Editing a nanobody against heat shock protein Hsp15

The target is heat shock protein Hsp15 from Alphaproteobacteria, or possibly one domain of it. The site covers several beta strands, the loops between them and part of a tail rich in proline and acidic residues.

Target sequence: MAEERQRIDKWLWFARVVKTRPLAQALAESGKVRVNGRKIDAAAQPVRIGDVLTIGIAGRVRILEVAGFAERRGSHPEAIRLYVDRSPTPEPAPEDEES

The binder is a 125-residue nanobody that starts as: EVQLVESGGGLVQAGGSLRLFCAASGFTVSNAFMAWLRQAPGKRREWVAYIIDEDLIDYADSVRDRFTISRDNAKNTVSLQMNSLKPEDTAIYFCAAAEQYDFRIPGFISDFEHWGQGTQVTVSS

All structures and binding effects described here are computed, and none is measured. Numbering is sequential along each chain, with no antibody scheme applied. Every edit is in the binder, and each variant is built from and compared with the best design so far, called the incumbent.

1. Does D55->E/D58->T/R104->K strengthen the binder's hold on the target? Prediction: No, binding gets far weaker. In the starting design, binder D58 in CDR2 forms a salt bridge with target R60 and a hydrogen bond to the backbone of target V61. Binder D55 rests against target K32, and binder R104 makes a backbone hydrogen bond to target R86. The variant cannot be placed reliably on the target. Losing the charge at 58 is a plausible cause, but the edits are not separated.

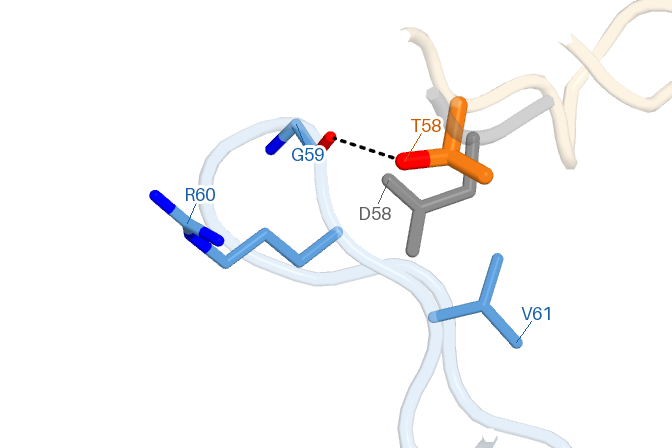
D58->T beside target G59, R60 and V61, with the old side chain gray, the new one orange and target residues blue. Dashes in these pictures mark polar contacts in a single prediction; only those that persist from model to model count as bonds in the text.

2. Is binding gained or reduced with I57->M/D58->Q/F108->V? Prediction: Greatly reduced. Glutamine removes the charge that pairs with target R60, and valine replaces a ring that lies against target P88. Binder I57 only grazes the target to begin with. No dependable pose emerges, so the share of each edit is unknown.

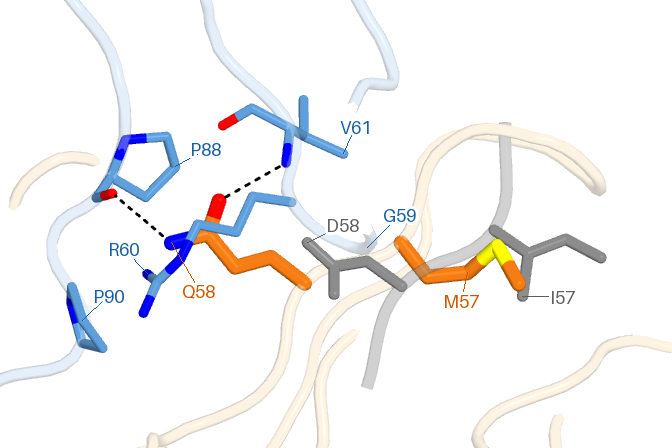
D58->Q and I57->M, with target G59, R60, V61, P88 and P90.

3. Were the binder to carry D55->G/Y101->F/I105->L, how would it fare? Prediction: Likely on par with the incumbent. Glycine at 55 gives up most of the contact with target K32, while leucine at 105 settles against target R86 and binder R44 meets target P92 and A93. Position 101 has no lasting contact either way. Small gains and losses may cancel, and the starting design stays.

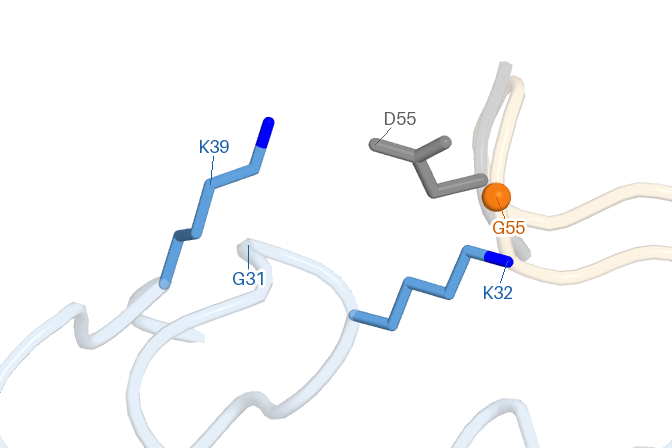
D55->G, with target G31, K32 and K39.

4. How would D58->N alone change the interaction with the target? Prediction: It would weaken it sharply. Asparagine is about the size of aspartate but is neutral, so it cannot form the salt bridge with target R60. Even this modest substitution leaves the binder without a reliable placement, which suggests that the carboxylate itself matters.

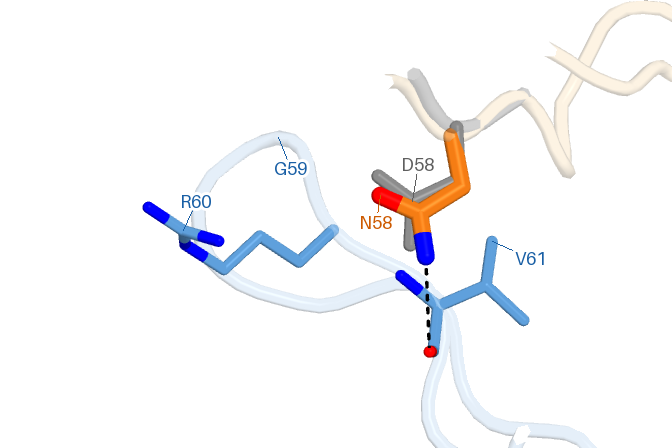
D58->N, with target G59, R60 and V61.

5. Say we engineer S110->K into the binder. Gain, loss, or no real change in binding? Prediction: No real change. This CDR3 serine has no regular partner on the target, and the longer lysine only brushes target E97. Binder W47 also comes to lie against target T89. A positive charge suits the acidic tail in principle, but so light a contact appears to add little.

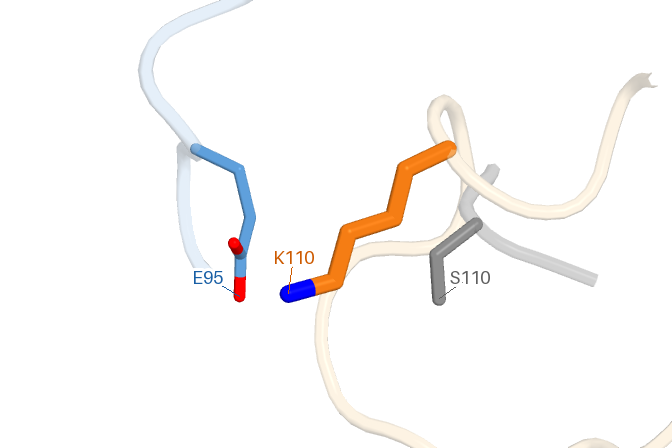
S110->K, with target E95.

6. Does G107->S/S110->K strengthen the binder's hold? Prediction: No, binding stays roughly where it is. Neither position keeps up a contact with the target, before or after. Elsewhere, binder I105 gains a nonpolar contact with target I63, while binder R104 comes near the similarly charged target R86, and these effects may offset each other.

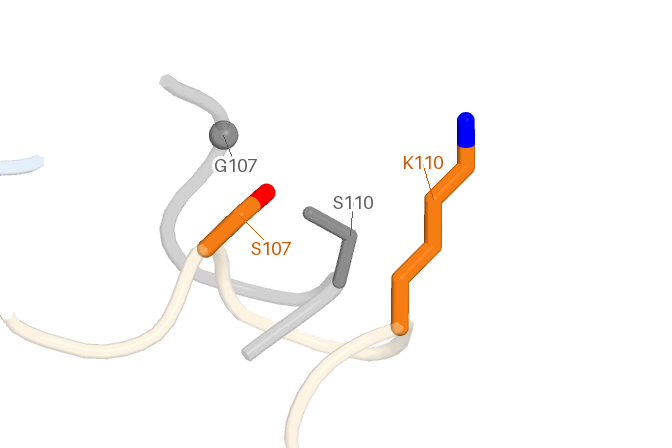
G107->S and S110->K, with no target residue near enough to draw.

7. Is binding gained or reduced with Y101->E/F103->R? Prediction: Reduced. Binder F103 covers the nonpolar target residues V52 and I63, whereas arginine leaves them and just reaches target N36. The pose shifts, parting binder L56 from target I55 and binder F108 from target P88. A charged side chain probably suits that greasy patch poorly, though E101 could contribute without a contact of its own.

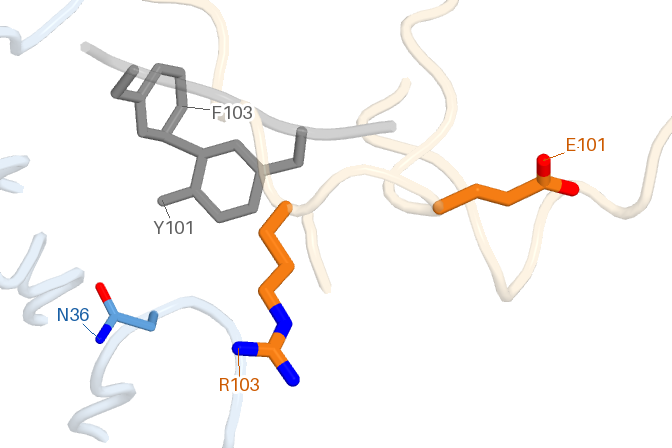
F103->R and Y101->E near target N36, with the old binder laid onto the new pose.

8. Were the binder to carry D58->N/Y101->F/F108->R, how would it fare? Prediction: Likely far worse than the incumbent. The edits remove both the acid facing target R60 and the ring on target P88, and no trustworthy pose results. D58->N does comparable harm alone in variant 4, so little can be learned about its companions.

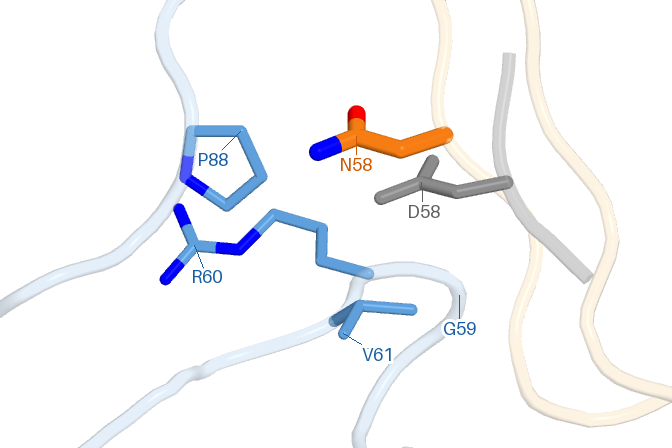
D58->N, with target G59, R60, V61 and P88.

9. How would D55->N/S110->K change the interaction? Prediction: It would strengthen it. Binder N55 stays against target K32 and adds a hydrogen bond to the backbone of target G31, plausibly because an amide can donate a hydrogen where a carboxylate cannot. Binder W47 gains a hydrogen bond to the backbone of target T89. Binder K110 has no persistent contact and changes little alone in variant 5, which points toward N55, although the pair may act together. Both edits enter the new incumbent.

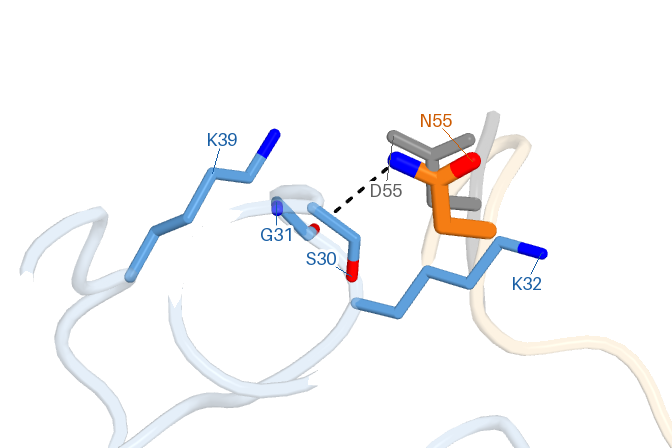
D55->N, with target S30, G31, K32 and K39.

10. Say we engineer D58->N into this new incumbent. Gain, loss, or no real change? Prediction: Loss. This time the model shows what goes missing. Binder N58 still lies against target R60 and V61, but the salt bridge and the backbone hydrogen bond are gone. Filling the same space is apparently not enough.

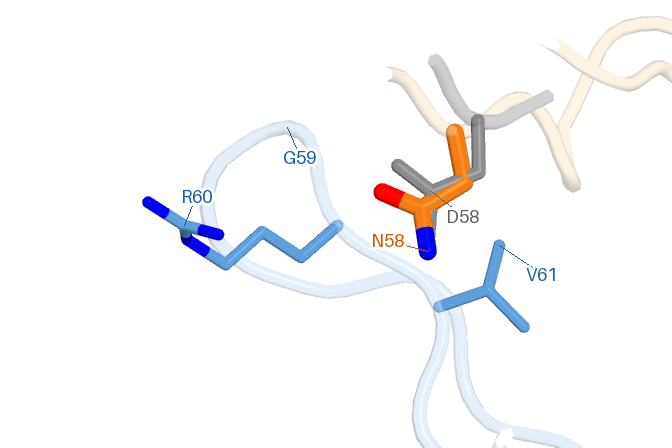
D58->N beside target G59, R60 and V61.

11. Does D58->N/G107->S strengthen the binder's hold? Prediction: No, binding gets weaker. Asparagine again touches target R60 and V61 without the polar bonds of aspartate, and serine at 107 finds no partner to compensate. Binder E46 also sits near target E91, a possible repulsion, but the edit at 58 is probably explanation enough.

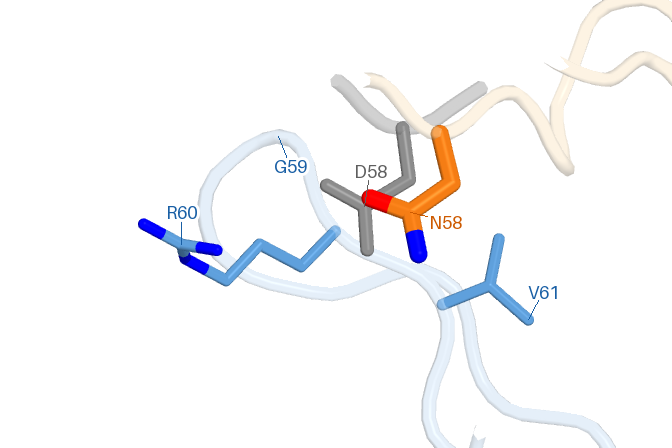
D58->N and the neighbouring target residues G59, R60 and V61.

12. Is binding gained or reduced with F103->N/R104->W? Prediction: Greatly reduced. In the incumbent, binder F103 lies on target N36, G37 and V52, while binder R104 skims target V52 and R86. The variant has no reliable pose. Losing the ring at 103 would fit the result of variant 7, but the bulky, uncharged tryptophan could also be responsible.

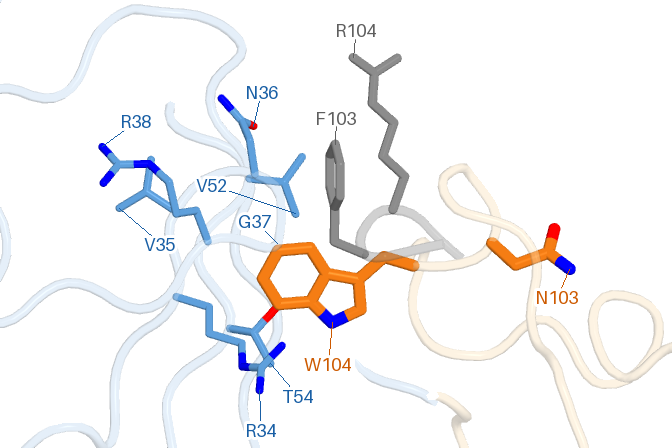
F103->N and R104->W laid onto the earlier pose, near target residues including R34, N36, G37 and V52.

13. Were the binder to carry F33->L/P106->R/G107->S, how would it fare? Prediction: Likely better than the incumbent. Positions 33, in CDR1, and 107 have no sustained target contact, and the new R106 only grazes target R86. The added contacts lie elsewhere: binder N55 against target G31, binder R104 against target N36, and a backbone hydrogen bond from binder F103 to target R86. Replacing a proline and a glycine may reshape CDR3, but no edit can be credited alone. All three are carried forward.

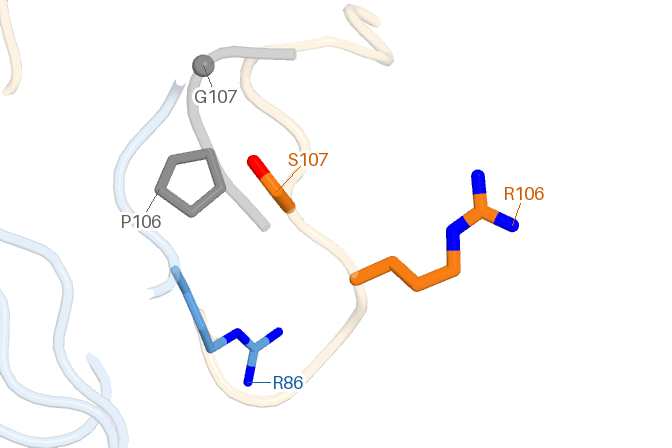
P106->R and G107->S near target R86, with the old binder laid onto the new pose.

14. How would R104->S change the interaction? Prediction: It would weaken it. Binder R104 stretches across target N36 and V52 and makes a backbone hydrogen bond to target R86. Serine retains only a faint touch on R86. The long side chain probably supplies useful surface and may also help position the CDR3 backbone.

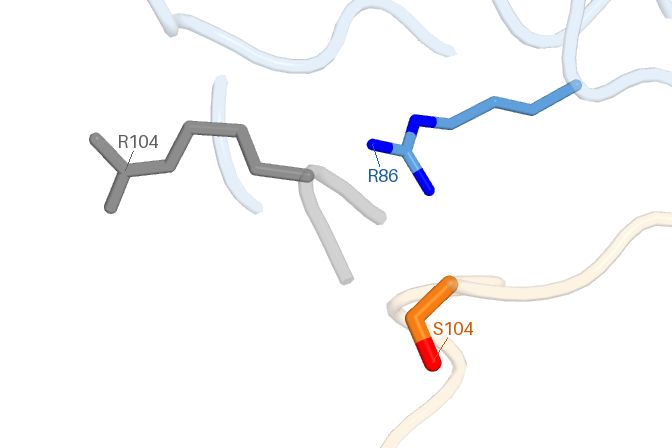
R104->S near target R86, with the old binder laid onto the new pose.

15. Say we engineer N55->Q/R106->S into the binder. Gain, loss, or no real change? Prediction: Loss. Glutamine still meets target K32 but loses the hydrogen bond and packing at target G31, perhaps because its extra carbon carries the amide out of position. Serine at 106 drops the light contact with target R86, and binder R104 leaves target N36. Either edit could account for the decline.

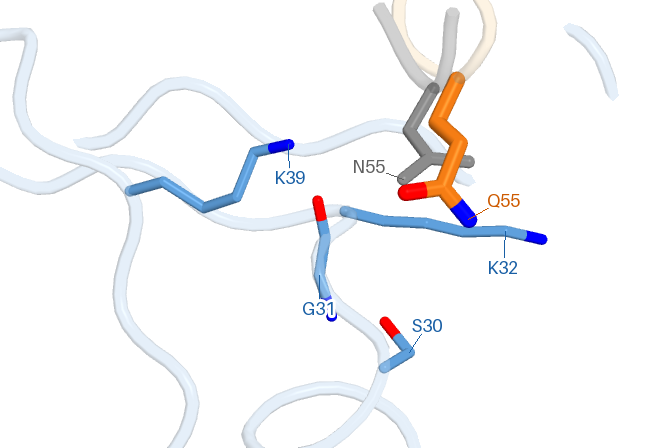
N55->Q, with target S30, G31, K32 and K39.

16. Does N55->G/R106->E/K110->S strengthen the binder's hold? Prediction: No, binding gets far weaker. The binder adopts a different pose, in which G55 has left target G31 and K32 and only brushes target A26. Binder E106 and S110 have no stable contacts. Glycine at 55 is tolerated in variant 3, so the large drop may also reflect the charge reversal at 106 or the combination of edits.

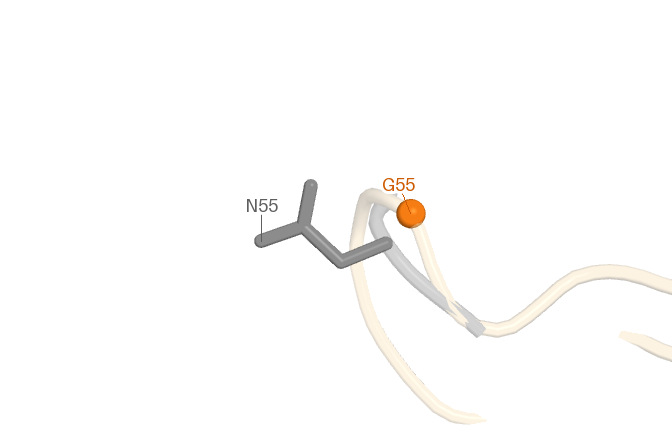
N55->G, with the old binder laid onto the new pose and no target residue near enough to draw.

17. Is binding gained or reduced with I52->F? Prediction: Greatly reduced. Binder I52 in CDR2 leans on target R34, whereas phenylalanine meets target T54 instead. Binder N55 loses its hydrogen bond and packing at target G31, and binder R104 loses target N36. The larger ring seems to disturb how the surrounding loops sit on the target.

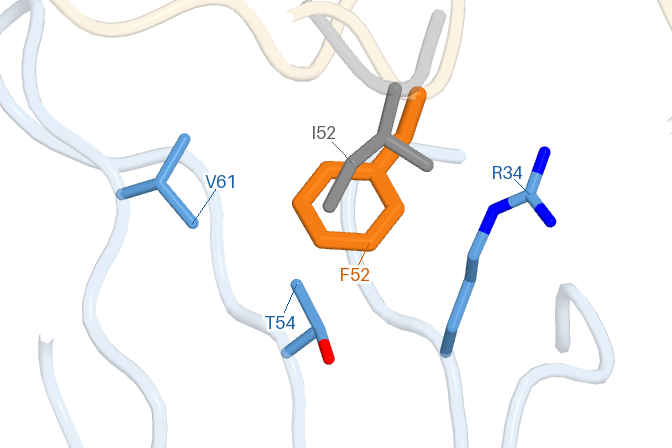
I52->F, with target R34, T54 and V61.

18. Were the binder to carry D111->I, how would it fare? Prediction: Likely better than the incumbent. Neither side chain at this CDR3 position keeps a target contact. Binder R104 trades target N36 for E65, binder N55 loses its packing against target G31, and binder F103 loses its backbone hydrogen bond to target R86. These contacts do not explain the gain, which may be an indirect effect on the loop. The edit is kept.

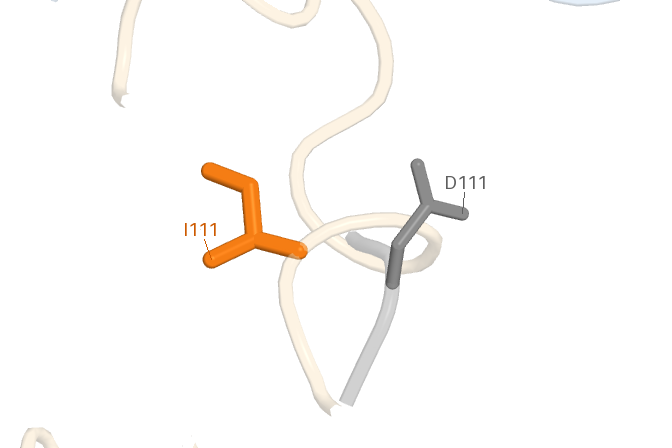
D111->I, with no target residue near enough to draw.

The best design overall is variant 18, which carries F33->L/D55->N/P106->R/G107->S/S110->K/D111->I. It is predicted to bind far better than the starting design, and its interface is modelled with confidence.

Final sequence: EVQLVESGGGLVQAGGSLRLFCAASGFTVSNALMAWLRQAPGKRREWVAYIIDENLIDYADSVRDRFTISRDNAKNTVSLQMNSLKPEDTAIYFCAAAEQYDFRIRSFIKIFEHWGQGTQVTVSS

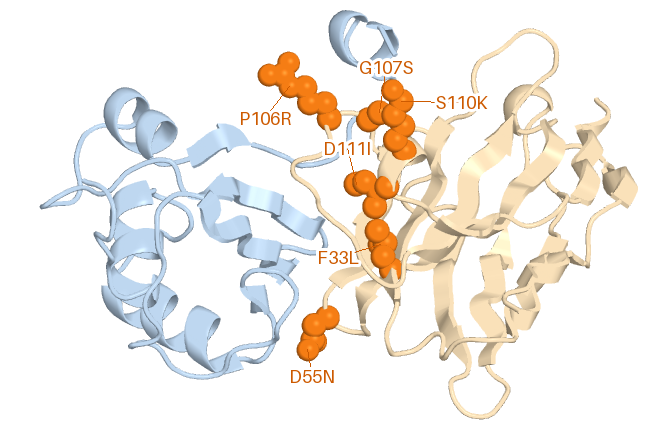
The whole final complex, with the target pale blue, the binder pale orange and the side chains that differ from the start as orange spheres.

What does this target want from a binder? In CDR2, the predictions most clearly favor aspartate at 58, which pairs with target R60 and bonds to the backbone of target V61. They also favor isoleucine over phenylalanine at 52, against target R34, and probably asparagine at 55, reaching the backbone of target G31. Several unedited binder residues complete this side of the modelled interface: D53 and D61 form salt bridges with target R34 and R60 respectively, while Y50 and L56 cover target V61.

In CDR3, the predictions favor a long arginine at 104 and, on evidence from combined edits, a nonpolar ring at 103 over target V52 and I63. Along the target's tail, binder W47 and F108 meet P88, binder R44 pairs with E97, and binder K110 bonds to S99, though none of these contacts is shown to help alone. Binder L33, R106 and S107 are favored as a group and I111 individually, despite little direct contact.

The predictions argue against neutralizing binder D58, even with a similarly shaped amide, against a bulky ring at 52, and against shortening R104 to serine. Less certainly, they also argue against a polar or charged replacement for F103 and against changing N55 and R106 together.